User: Which surface of the target, an Rrf2 family transcriptional regulator from Thermodesulfobacteriota, does this nanobody cover?

Target: MLTISNKSRYGIAALLALAEFYNSGLLQIKDLASRCDIPHQFLEQIFNRLGKAGIVKSTRGKNGGYELAKPPGHITVLHIVNALEGDIAFVSKSEEKNDVIVELFREAEKNIKKVLSVSLAELVGRQQTLRKSIIYDI

Starting nanobody: QVQLQESGGGLVQPGGSLRLSCAASGSTSGISSMGWYRQAPGKQRELVAAVTSRGNTLYADSVKGRFTISRDNAKNTVYLQMNSLKPEDTAVYYCTAYDYSRDESYWGQGTQVTVSS

Here is the predicted structure of the unmutated complex.
Amino acid sequence: MLTISNKSRYGIAALLALAEFYNSGLLQIKDLASRCDIPHQFLEQIFNRLGKAGIVKSTRGKNGGYELAKPPGHITVLHIVNALEGDIAFVSKSEEKNDVIVELFREAEKNIKKVLSVSLAELVGRQQTLRKSIIYDI
Amino acid sequence: QVQLQESGGGLVQPGGSLRLSCAASGSTSGISSMGWYRQAPGKQRELVAAVTSRGNTLYADSVKGRFTISRDNAKNTVYLQMNSLKPEDTAVYYCTAYDYSRDESYWGQGTQVTVSS
């Protein structure tokens, strides 16, 4: 079954919060976990992976926390998904056969990666548009 | 202070089931999330499953579809239903709880789960 993983969904949600707060200070794991309703233990694991991938950085201490390691326009959803799930593939690289079925799923792969190449900055903008639409329709 | 007490471990055959329980006692009002880690001999401790007070759950990939975490907020108790158990699930299982107000994690002493024919 093809669904977005909860790990990726929550990782992206937490990174959207960091993107909105970019250049305004640091956010602590406990506040991100509470805001996004993520088990604290899993958000620690998620951010450990994101840190190793160079997507976030931490500052220790009383006034410490997390921030994006790069501007939000320089971080794509594809980078986040790769850090949390690994490379997106429908077909193994070792199956480099010239057959029509393999080619079809590689094309699907390519198109998914193209859609996921949206930046966090763009995704923040889309989120704000969605929030206005919800308020307007209610 | 928060104390965590695990129960429900034991010996089970491959394909079998166990249900772990972990009750929190003491100053529990600040507990926001609860979960389970496990550690097999010679291996690093790994996060297995966790749940927020609002019921959102996350699982390690290795147990997804086989294990179910749930919690009873009134009893400050978390449960881990472990189905389709495999020998690689053999480990000491540790309950954990995170207290938001204290910014602290608490740990139980562990309960042994052994999957062997």

Advisor: It covers a mostly helical patch where the target's Tyr10, Pro39 and Phe42 lie among polar residues such as Lys30, Asp31, Asp37 and Gln41. Every structure and binding effect described here is a computational prediction, not a measurement. Numbering runs sequentially along each chain, without an antibody scheme. Each step makes replacements in the template, meaning the best nanobody so far.

User: The first step is Leu58Asp+Ser101Leu. Leu58, in CDR2, rests against the target's Asn6, Tyr10, Pro39 and Phe42, while Ser101, in CDR3, has no lasting contact. If built, would this variant beat the template?

Advisor: Probably not; it is predicted to fall far short. No reliable bound arrangement emerges. A charge against nonpolar rings is plausibly costly, though the two replacements cannot be judged separately.

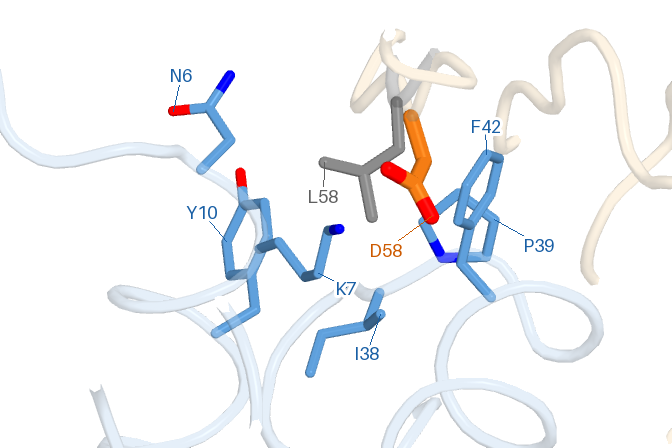
Leu58Asp is overlaid on the template's pose, with the old side chain gray, the new one orange, and target residues including Tyr10, Pro39 and Phe42 blue. In every panel, a dashed line is a polar contact in that particular model; the text counts only contacts that most of the models share.

User: In CDR3, Thr96 touches the target's Gln41, and Tyr100 lies against its Lys30 and hydrogen-bonds to its Asp31. Would Thr96Ile+Tyr100Phe be expected to raise or lower binding?

Advisor: Lower it sharply, most likely. The nanobody's placement becomes uncertain. Phenylalanine lacks the hydroxyl for bonding to Asp31, and isoleucine may suit the polar Gln41 poorly.

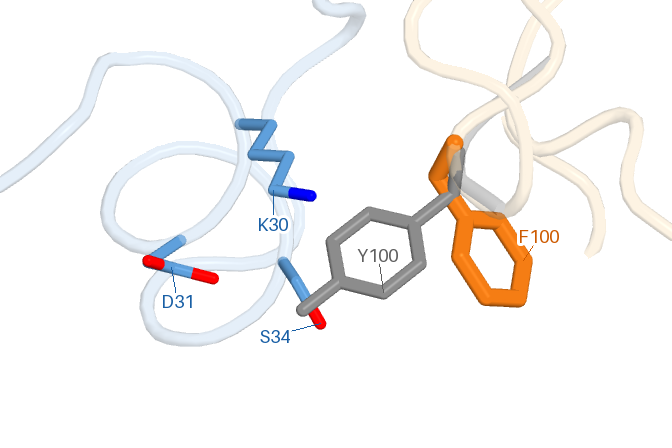
Tyr100Phe is overlaid on the template's pose beside the target's Lys30, Asp31 and Ser34.

User: Gly35Phe+Tyr100Phe changes that same tyrosine along with CDR1's Gly35, which grazes the target's Gln41. Claim: this variant binds better than the template. Agree or disagree?

Advisor: Disagree; predicted binding is far worse, with no dependable complex. A ring may not fit where glycine sits. Tyr100Phe is common to both this loss and the previous one, but it is not tested alone.

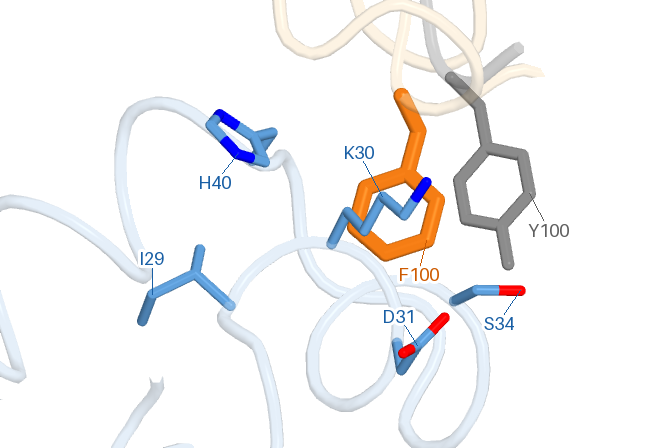
Tyr100Phe is overlaid on the template's pose near the target's Lys30, Asp31 and His40.

User: Ser33, in CDR1, touches the target's Pro39 and hydrogen-bonds to its Gln41 and His40 backbone. Leu58 covers the patch around the target's Phe42. How does binding shift, if at all, with Ser33His+Leu58Met?

Advisor: It shifts far downward in the prediction, and the contacts cannot be trusted. Histidine may be too bulky for serine's close hydrogen bonds, and methionine could contribute too.

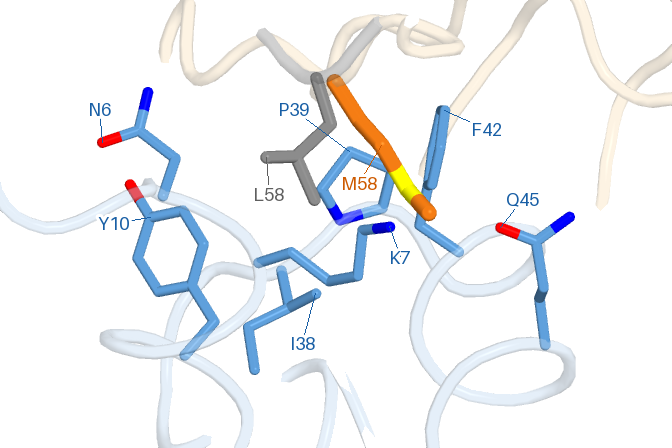
Leu58Met is overlaid on the template's pose among the target's Asn6, Tyr10, Pro39 and Phe42.

User: Near Leu58 in CDR2, Asn56 hydrogen-bonds to the target's Tyr10 and Asp37. Estimate whether Asn56Tyr+Leu58Phe improves, impairs or maintains binding.

Advisor: It likely impairs it severely. No convincing complex is predicted. Both original residues reach Tyr10, so two new rings might crowd that spot.

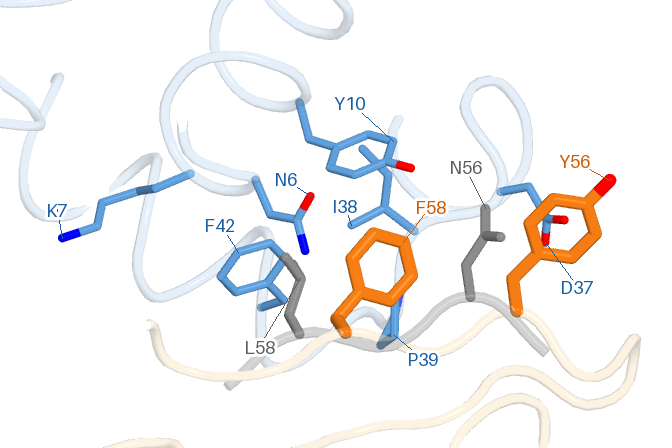
Asn56Tyr+Leu58Phe is shown with the target's Tyr10, Asp37, Pro39 and Phe42.

User: Leu58Ala+Tyr100Arg changes the leucine over the target's Tyr10 and Phe42 and the tyrosine by its Lys30 and Asp31. Would this variant outdo the template?

Advisor: Most likely, yes. Predicted binding improves, and this becomes the template. Arg100 forms a salt bridge with the target's Asp31, hydrogen-bonds to its Lys30 backbone and touches its Ser34. Ala58 still meets Tyr10 and Phe42. The binder's Thr57 gains backbone hydrogen bonds to the target's Asn6 and Tyr10, while the binder's Ala50 loses contact with Phe42. Charge pairing, a closer approach by CDR2, or both could explain the gain.

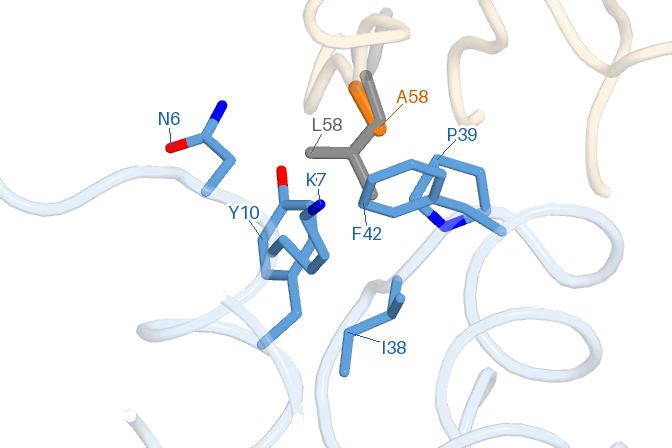
Leu58Ala is shown with the target's Asn6, Tyr10, Pro39 and Phe42.

User: Met34, in CDR1, only brushes the target's Gln41, and Asn56 now hydrogen-bonds to its Asp37 side chain and backbone. Should Met34Asn+Asn56His raise or lower binding?

Advisor: Lower it, according to the prediction. Both new residues keep the old contacts, so the interface does not explain the loss. Position 34 usually faces a nanobody's core, where asparagine might be unfavorable.

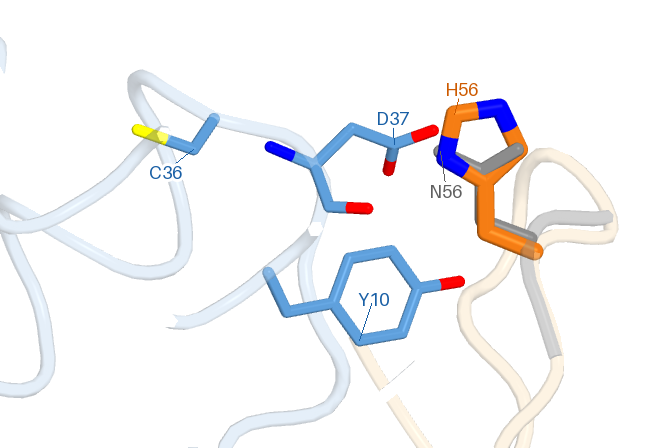
Asn56His is shown with the target's Tyr10, Cys36 and Asp37.

User: Val51, in CDR2, skims the target's Pro39, and Ser105, in CDR3, has no consistent partner. Claim: Val51Ile+Ser105Gln makes a better binder. Agree or disagree?

Advisor: Disagree; predicted binding is about equal, so the template stays. Ile51 remains marginal, and Gln105 reaches the target's Gln41. An added contact evidently need not bring a net gain.

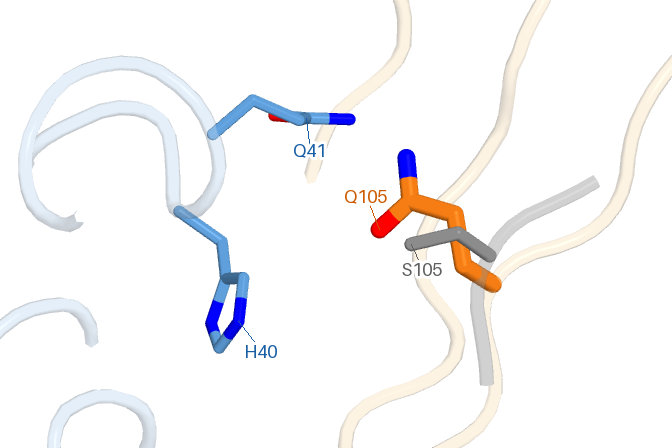
Ser105Gln is shown with the target's His40 and Gln41.

User: Ala58 meets the target's Tyr10 and Phe42, while Tyr98, in CDR3, leans on its Lys30 and His40. How does binding shift with Ala58Thr+Tyr98Arg?

Advisor: It is expected to drop steeply, and the nanobody has no well-defined placement. Threonine's branch may crowd the aromatic patch, or arginine may be repelled by Lys30.

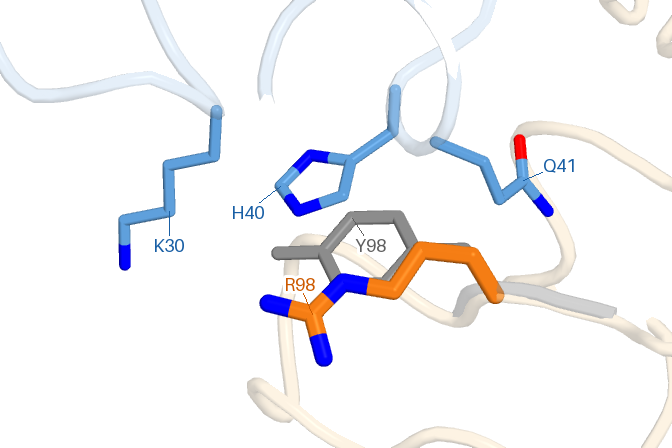
Tyr98Arg is overlaid on the template's pose beside the target's Lys30, His40 and Gln41.

User: Asn56 hydrogen-bonds to the target's Asp37, and Thr96 sits against its Gln41. Does Asn56Arg+Thr96Asn improve, impair or maintain binding?

Advisor: It is predicted to improve it, and both replacements join the template. Arg56 lies against the target's Tyr10 and Asp37 without the old hydrogen bonds. Asn96 hydrogen-bonds to Gln41, as the backbone of the binder's Ser33 now does. Better polar pairing around Gln41 may help, as may arginine's longer reach, but neither is isolated.

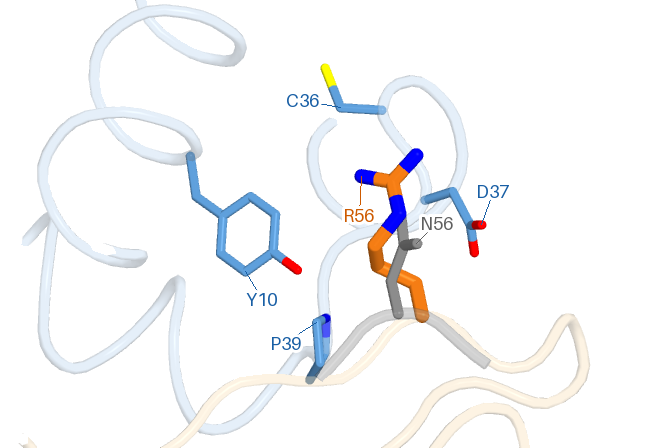
Asn56Arg is shown with the target's Tyr10, Asp37 and Pro39.

User: Ala58Val+Asn96Thr alters the alanine on the target's Tyr10 and Phe42 and the asparagine bonded to its Gln41. If built, would it beat the template?

Advisor: Probably not; computed binding is far weaker. Val58 adds contact with the target's Pro39, and Arg56 bonds to the target's Asp37 backbone. However, Thr96 touches Gln41 without a hydrogen bond, and the binder's Thr57 loses its backbone bond to Tyr10. Valine may nudge CDR2 out of position, and either lost bond could matter.

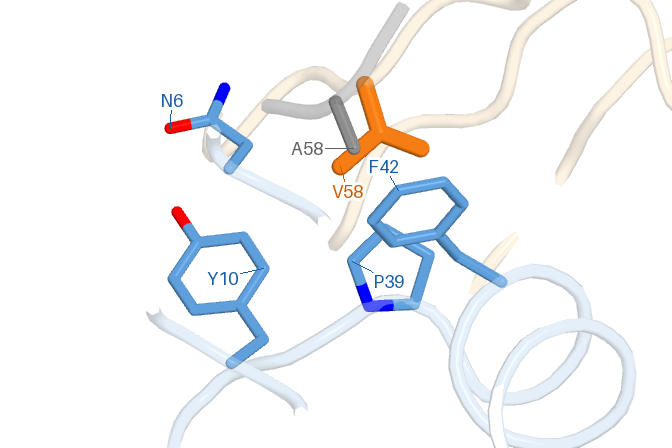
Ala58Val is shown with the target's Asn6, Tyr10, Pro39 and Phe42.

User: Gly35 hardly reaches the target's Gln41, while Arg100 pairs with its Asp31 and contacts its Lys30 and Ser34. Would Gly35Asn+Arg100Phe raise or lower binding?

Advisor: Lower it greatly, the prediction suggests, with no trustworthy bound structure. Phenylalanine cannot keep the salt bridge, and position 35 may have little room for a side chain.

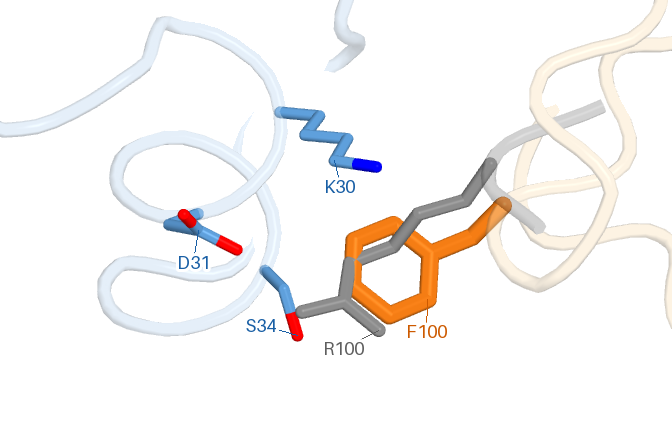
Arg100Phe is shown with the target's Lys30, Asp31 and Ser34.

User: Thr52, in CDR2, hydrogen-bonds to the target's Asp37 and lies along its loop through Ile38 and Pro39. Ala58 faces the target's Tyr10 and Phe42. Claim: Thr52Ile+Ala58Tyr binds better. Agree or disagree?

Advisor: Disagree; it is modelled as far worse, and its contacts are unresolved. Isoleucine removes a hydrogen-bonding hydroxyl, and tyrosine probably needs more space than alanine leaves.

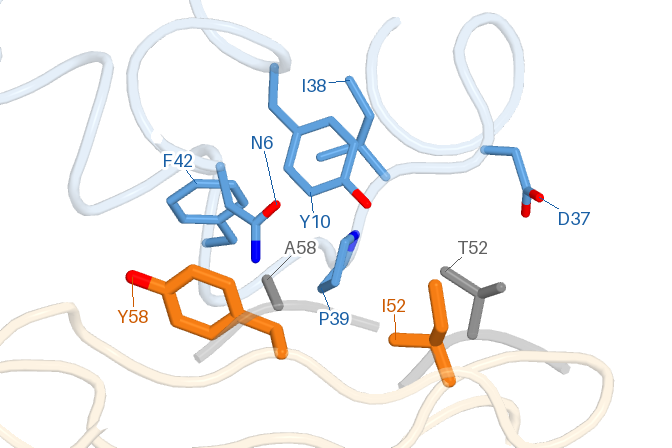
Thr52Ile+Ala58Tyr is shown with the target's Tyr10, Asp37, Pro39 and Phe42.

User: Arg56 and Ala58 both touch the target's Tyr10, along with its Asp37 and Phe42, respectively. Which way does binding move, if at all, with Arg56Leu+Ala58Trp?

Advisor: Predicted binding moves far downward, leaving no credible complex. Tryptophan may overfill the site, while leucine offers the acidic Asp37 no polar partner.

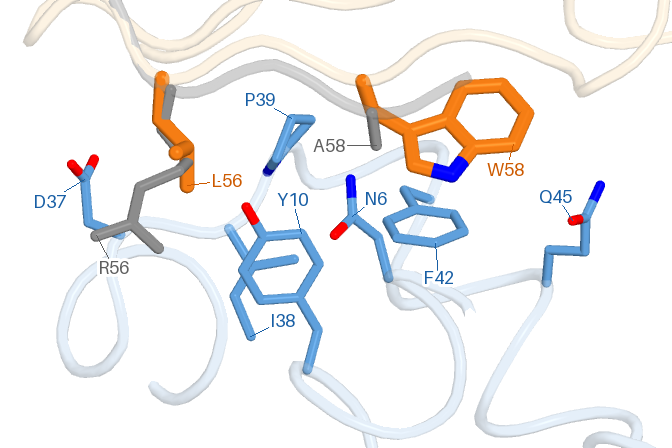
Arg56Leu+Ala58Trp is shown with the target's Tyr10, Asp37 and Phe42.

User: Tyr98 rests on the target's Lys30 and His40, and Arg100 engages its Lys30, Asp31 and Ser34. Estimate whether Tyr98Gly+Arg100Tyr improves, impairs or maintains binding.

Advisor: It is expected to impair it heavily. Gly98 scarcely reaches His40. Tyr100 contacts the target's Lys30, Ala33 and His40, hydrogen-bonding to the last, but the salt bridge is gone. The binder's Arg56 gains a bond to the target's Asp37 backbone, while Ser33 loses its side-chain bonds to the target's His40 backbone and Gln41. The new tyrosine seems to lean toward the vacated space without making up for these losses.

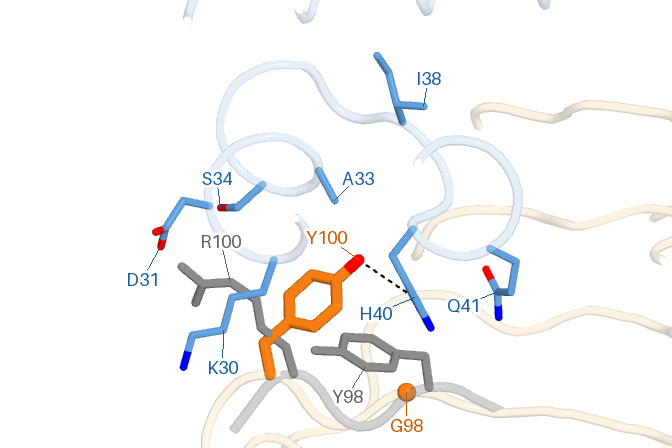
Tyr98Gly+Arg100Tyr is shown with the target's Lys30, Asp31, Ala33 and His40.

User: Which design comes out best overall?

Advisor: The one carrying Asn56Arg+Leu58Ala+Thr96Asn+Tyr100Arg. It is predicted to bind better than the starting nanobody, with moderate confidence in the modelled interface.

Final nanobody: QVQLQESGGGLVQPGGSLRLSCAASGSTSGISSMGWYRQAPGKQRELVAAVTSRGRTAYADSVKGRFTISRDNAKNTVYLQMNSLKPEDTAVYYCNAYDRSRDESYWGQGTQVTVSS

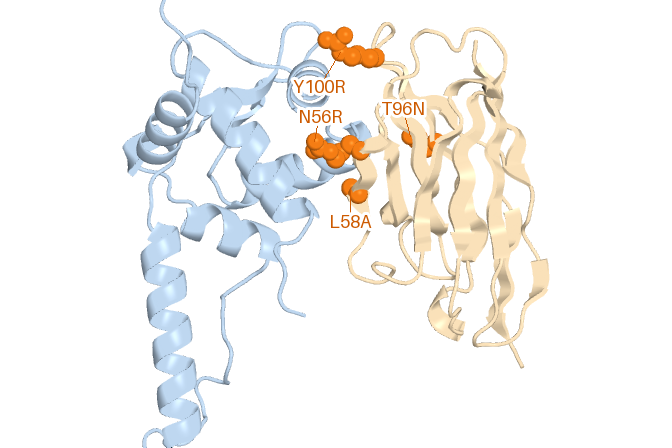
The whole final complex shows the target in pale blue and the binder in pale orange, with side chains that differ from the start as orange spheres.

User: What does this target want from a binder?

Advisor: Replacements come in pairs throughout, so preferences at single positions are inferences. In CDR3, the predictions favor arginine at 100 to pair with the target's Asp31, an aromatic at 98 against its Lys30 and His40, and asparagine at 96 to hydrogen-bond with its Gln41. In CDR1, the small, polar Ser33 bonds to that same glutamine.

In CDR2, they favor threonine's hydroxyl at 52 for the target's Asp37, a long arginine at 56 across its Asp37 and Tyr10, and alanine at 58 over its Tyr10 and Phe42. Leucine is accommodated at 58 in the starting design, but every variant with anything other than these two there fares far worse.

The predictions argue against aromatic rings or a negative charge at binder position 58, added bulk at 33 or 35, and giving up the ring at 98 or the positive charge at 100.